# Mutating a minibinder against the thioesterase THEM4

A helix-borne tryptophan stands out among the phenylalanines and charged residues of this site on the acyl-coenzyme A thioesterase THEM4 from Actinomycetes. Facing it is a helical minibinder of 89 residues. Every structure and outcome here comes from computation, and none has been measured.

Target sequence: MYADHTFDERHLGAPGLAHGGAISAACDDIMGFTLWIARTPAVTRTLTVEYRQPVPLHTPIRLSAWIDHESDRLLHIAAVGSFDDRTYFTSSGVFVKVDVAHFRRYADLSTIDDFFANFTRTD

Starting binder: SEDEVLEMLLMLIRAIRAAERAIFPSSAAAGGASAEELRERAERRRRIARMLEEQLDEAQRYIEENPDASPVLRRALAVAEERFRRLVQ

Each round mutates the template, meaning the best binder design so far.

## Round 1

What happens when Ile23 is mutated to Asn?

Prediction: The variant ranks worse and is dropped. At the end of the binder's first helix, Ile23 nestles against the target's His5, Asp29, Ile30, Phe33 and Leu63. With Asn, no reliable complex emerges. A polar amide probably suits this largely greasy patch poorly.

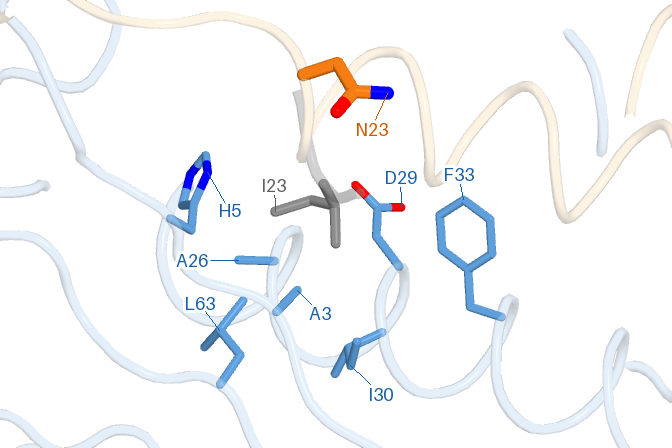
Ile23 (gray) to Asn (orange), overlaid on the template's pose, with target residues including Ile30, Phe33 and Leu63 in blue. Each close-up shows one of several predicted models, with close polar atoms joined by dashes; a bond that most other predictions lack is treated as absent in the text.

## Round 2

How do Ala18 to Thr and Leu52 to Met fare together?

Prediction: Computed binding goes up sharply, and this becomes the template. Both positions keep their target partners: Asp29 and Phe33 for position 18, and Trp36 for position 52 in helix 3. The pose shifts, however, bringing binder Glu7, Leu12 and Arg17 against target Phe103, Trp36 and Phe119, respectively, while some other contacts lapse. Better seating on these rings may explain the gain, but neither mutation can be credited alone.

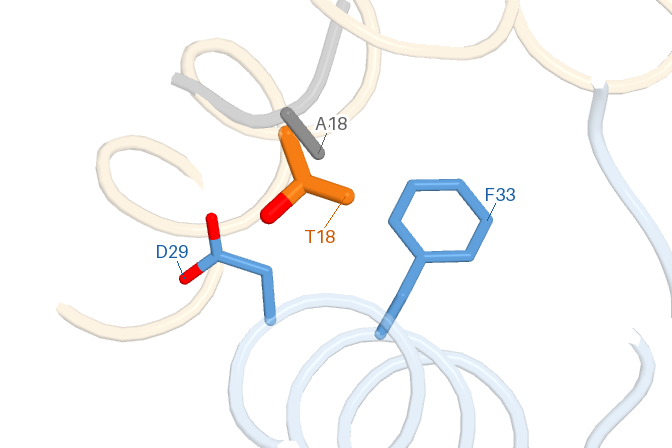
Ala18 to Thr beside target Asp29 and Phe33.

## Round 3

What does Asp3 to Thr do?

Prediction: The predicted effect is negative, so Asp3 stays. Near the start of helix 1, either residue touches target Val100 and Arg104, but only Asp forms a salt bridge with the arginine. Losing it seems to outweigh a new bridge between binder Glu58 and target Arg39.

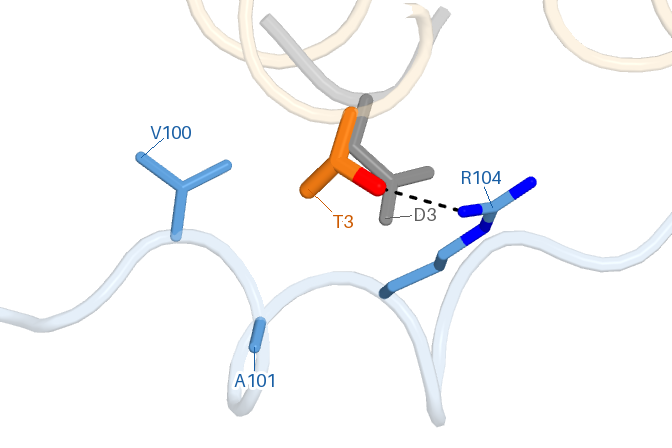
Asp3 to Thr near target Val100, Ala101 and Arg104.

## Round 4

What comes of Thr18 to Trp, Arg75 to Leu and Ala76 to Ile?

Prediction: Predicted affinity falls steeply, and the template stands. Trp18 reaches beyond target Asp29 and Phe33 to Met1, Ala3 and Ile30, while positions 75 and 76 in helix 4 stay on target Phe116. Binder Glu7 and Arg17 lose target Phe103 and Phe119. Added bulk may unseat the binder, though the blame cannot be apportioned.

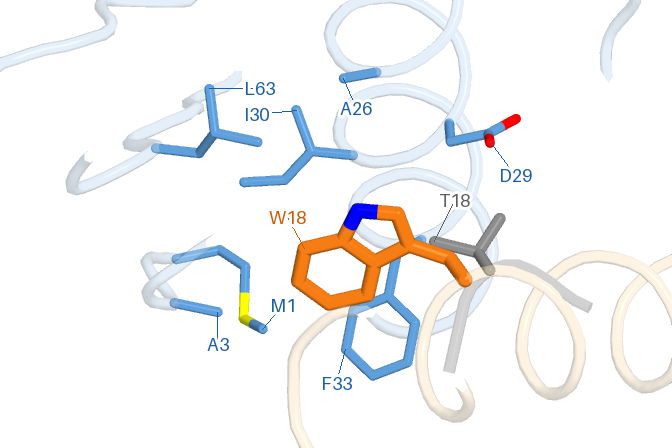
Thr18 to Trp among target Met1, Ala3, Asp29, Ile30 and Phe33.

## Round 5

How does Leu12 to Ile compare with the template?

Prediction: It is predicted to bind more weakly, and Leu12 is kept. Both isomers lean on target Trp36 from helix 1, and farther off, binder Val72 loses target Leu109. Branching closer to the backbone may fit the ring less well, but the contacts give no clear explanation.

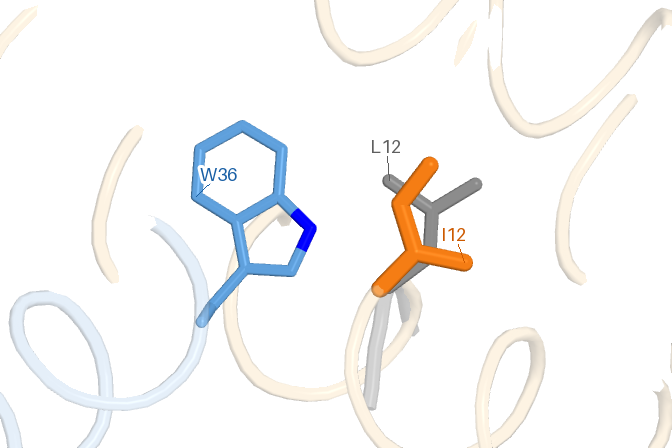
Leu12 to Ile next to target Trp36.

## Round 6

What is the effect of Leu6 to Pro?

Prediction: The design ranks far worse and is discarded. Leu6 rests against target Arg104, whereas the proline variant cannot be placed on the target with confidence. Proline lacks the backbone hydrogen bond donor that a helix uses, so it probably disrupts helix 1.

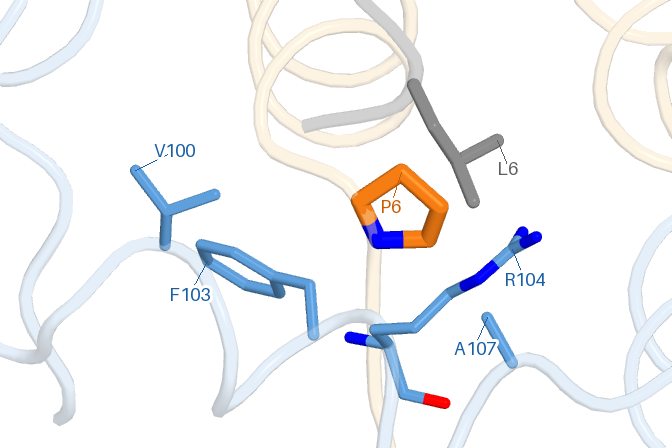
Leu6 to Pro, overlaid on the template's pose, near target Val100, Phe103 and Arg104.

## Round 7

Where does Ile48 to Val rank?

Prediction: It comes out about level, so Ile48 remains. From helix 3, Ile touches target Phe33, and Val touches both Phe33 and Trp36. Binder Asp3 and Ile23 lose contacts elsewhere, but this position appears to tolerate a smaller hydrophobic side chain.

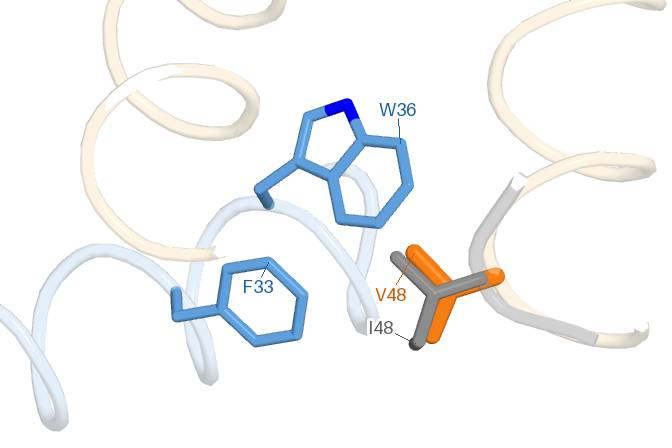
Ile48 to Val beside target Phe33 and Trp36.

## Round 8

What follows from Glu7 to His, Thr18 to Ile and Ala22 to Phe?

Prediction: The predicted effect is positive, and all three enter the template. His7 keeps target Pro41, Val100 and Phe103, and Ile18 keeps target Asp29 and Phe33. Where Ala22 offers only a backbone hydrogen bond to target Asp4, Phe22 lays its ring against target His5, Ala26, Asp29 and Leu63. Filling that space plausibly helps, although the round does not isolate it.

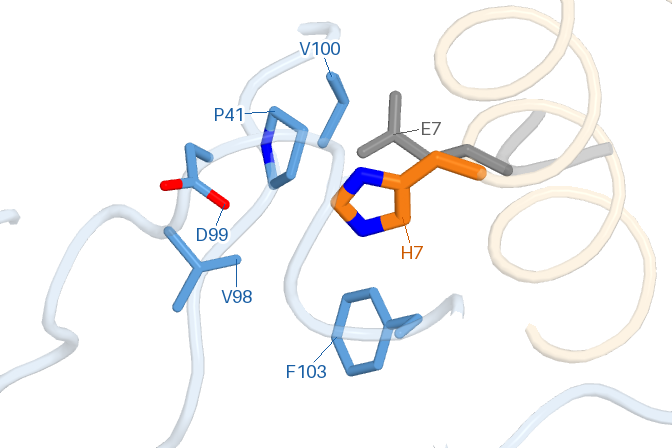
Glu7 to His near target Pro41, Val100 and Phe103.

## Round 9

What do Glu2 to Asp and Arg44 to Leu do?

Prediction: Computed binding hardly moves, and neither is adopted. Position 2 has no lasting contact with either acid. In helix 3, Arg44 lies against target Tyr2 and hydrogen bonds to it, while Leu only grazes it, suggesting that this interaction contributes little.

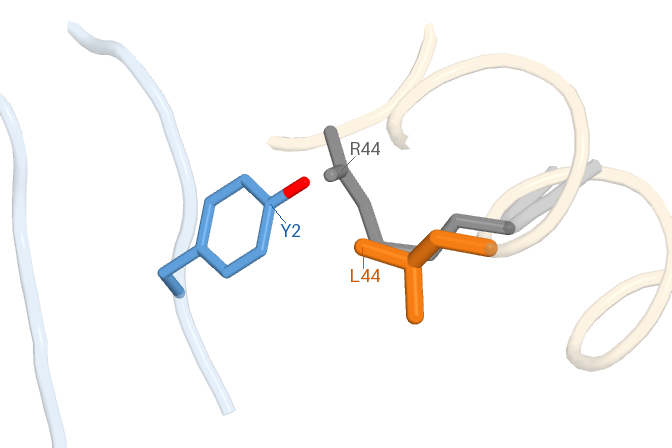
Arg44 to Leu beside target Tyr2.

## Round 10

How do Leu10 to Met, Ile18 to Thr and Arg41 to Lys perform?

Prediction: The ranking is much the same, leaving the template unchanged. Met10 extends from target Phe103 to Phe115 and Phe116, Thr18 keeps the same partners, and Lys41 preserves the salt bridge to target Asp4. Binder Arg14 loses its bridges to target Asp28 and Asp29. Gains and losses may cancel, or each may be small.

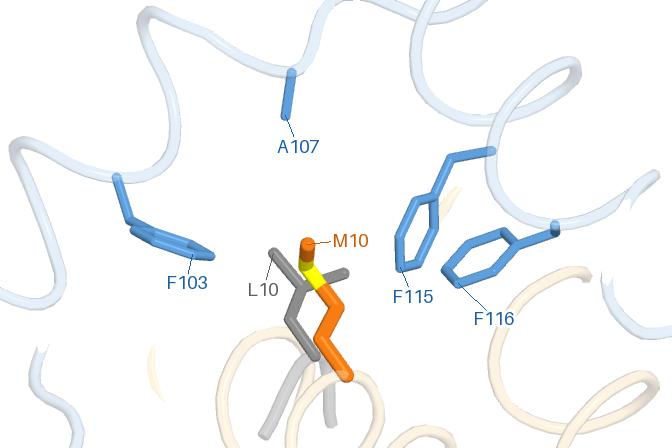
Leu10 to Met among target Phe103, Phe115 and Phe116.

## Round 11

What happens with His7 to Ile?

Prediction: The variant is predicted to bind more tightly and becomes the template. Ile meets the same target residues as His: Pro41, Val100 and Phe103. All are nonpolar, so a hydrocarbon side chain probably matches them better than a polar ring. Binder Met11 also gains contact with target Leu35 and Trp36.

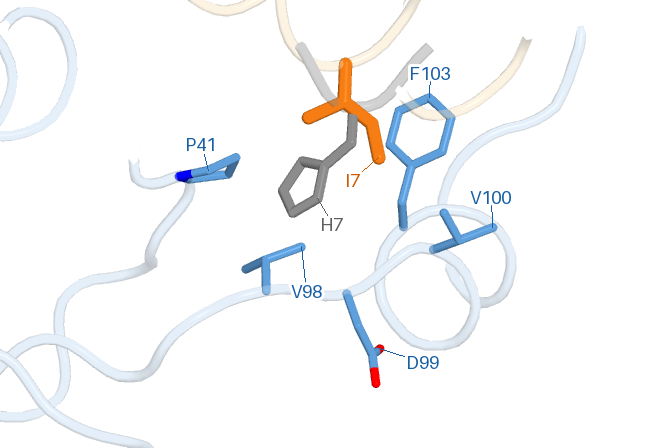
His7 to Ile near target Pro41, Val100 and Phe103.

## Round 12

What results from Ala15 to Pro, Glu40 to Asn and Arg41 to Asp?

Prediction: Computed binding goes down heavily, and none is kept. Pro15 still touches target Phe33 and Trp36 but may distort helix 1. Asn40 gives up the hydrogen bond to target Tyr2, and Asp41 loses the salt bridge to target Asp4, whose charge it now shares. Any of these could contribute.

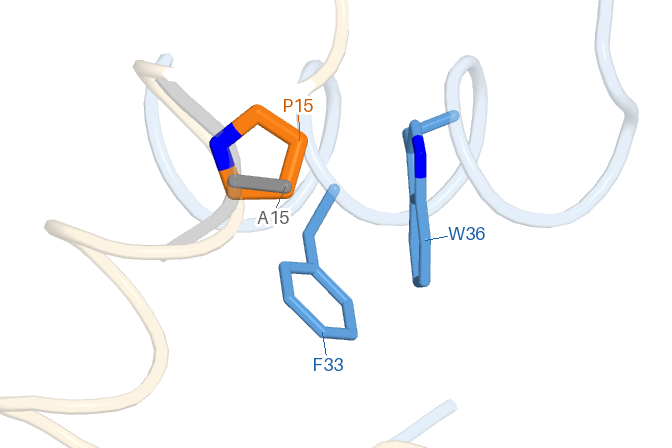
Ala15 to Pro beside target Phe33 and Trp36.

## Round 13

How do Leu10 to Ala and Phe22 to Asn turn out?

Prediction: Predicted affinity falls, so the template holds. Leu10 by now contacts target Phe103, Phe115 and Phe116, while Ala merely brushes Phe116. Asn22 hydrogen bonds to target His5 but lets go of Asp4, Ala26, Asp29 and Leu63. Both mutations remove hydrophobic packing, the likely cost.

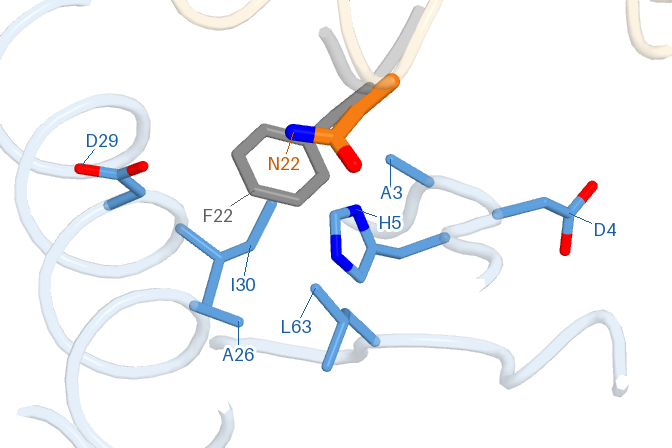
Phe22 to Asn among target His5, Ala26, Asp29 and Leu63.

## Round 14

What about Phe22 to Tyr with Met51 to Leu?

Prediction: The predicted effect is roughly neutral, and neither carries forward. Tyr22 retains the ring's contacts and adds a hydrogen bond to target Asp29. Leu51, in helix 3, keeps target Trp36 but loses Ile37. Either ring seems acceptable at position 22, though the mutations could offset each other.

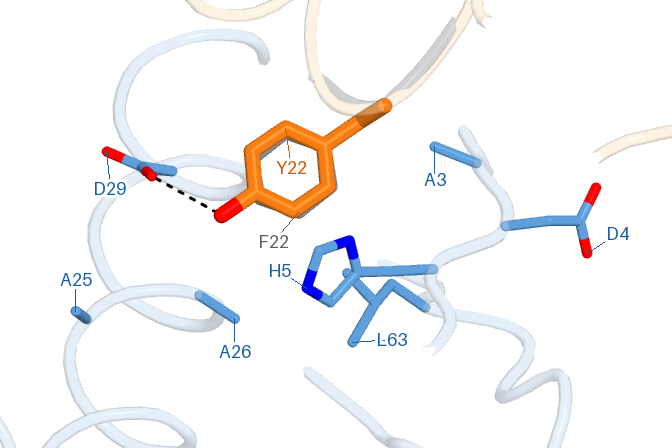
Phe22 to Tyr among target Asp4, His5, Ala26, Asp29 and Leu63.

## Round 15

How does Ala19 to Trp fare?

Prediction: It ranks worse, and Ala19 stays. The large ring finds no partner beyond target Phe33, which Ala already touches. Along the same helix, binder Ile13 and Arg14 lose target Phe116 and Phe119, suggesting that the bulk nudges helix 1 out of place.

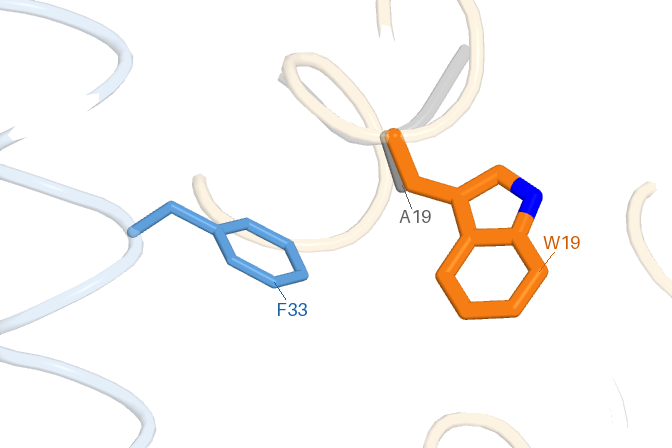
Ala19 to Trp next to target Phe33.

## Round 16

What is the effect of Met52 to Ile?

Prediction: Predicted affinity is essentially unchanged, and Met52 remains. Both side chains rest on target Trp36, which apparently accepts either hydrophobic shape from this position.

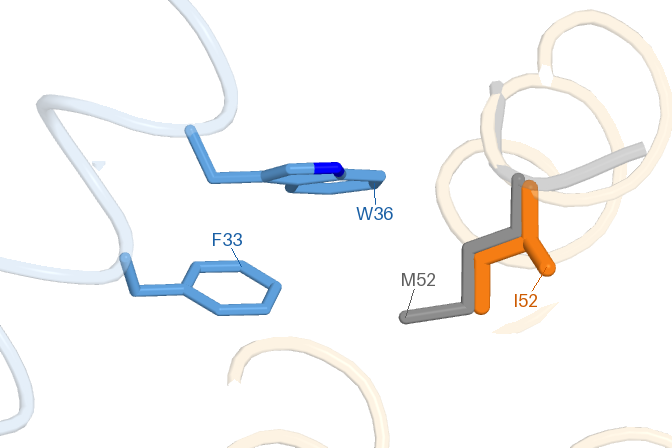
Met52 to Ile near target Phe33 and Trp36.

## The best design

The template from round 11 is the best overall and ranks far better than the start. It carries Glu7 to Ile, Ala18 to Ile, Ala22 to Phe and Leu52 to Met.

Final binder: SEDEVLIMLLMLIRAIRIAERFIFPSSAAAGGASAEELRERAERRRRIARMMEEQLDEAQRYIEENPDASPVLRRALAVAEERFRRLVQ

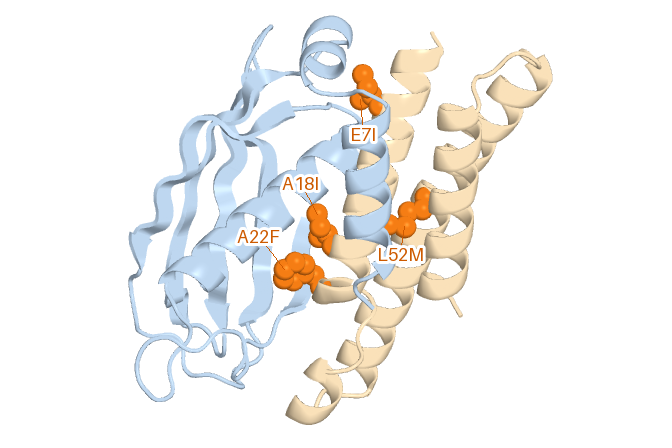
The final complex, with the target pale blue, the binder pale orange and side chains that differ from the start as orange spheres.

## What does this target want from a binder?

The predictions favor an unbroken first helix with a hydrophobic face along the target's aromatic residues. On the binder, that means Ile at 7, Leu at 12 and, judging from combined mutations, Leu or Met at 10, Thr or Ile at 18 and Phe or Tyr at 22. Ile is preferred to Asn at 23, and Ala to Trp at 19. Binder helix 3 covers target Phe33 and Trp36 through positions 48, 51 and 52, where similar hydrophobic residues appear interchangeable, while helix 4 rests on target Phe116.

Among the polar contacts, the predictions favor binder Asp3 opposite target Arg104, and possibly a positive charge at 41 opposite target Asp4. They disfavor proline in helix 1, tryptophan at 19 and perhaps 18, and small or polar replacements for the side chains that cover the target's nonpolar patches.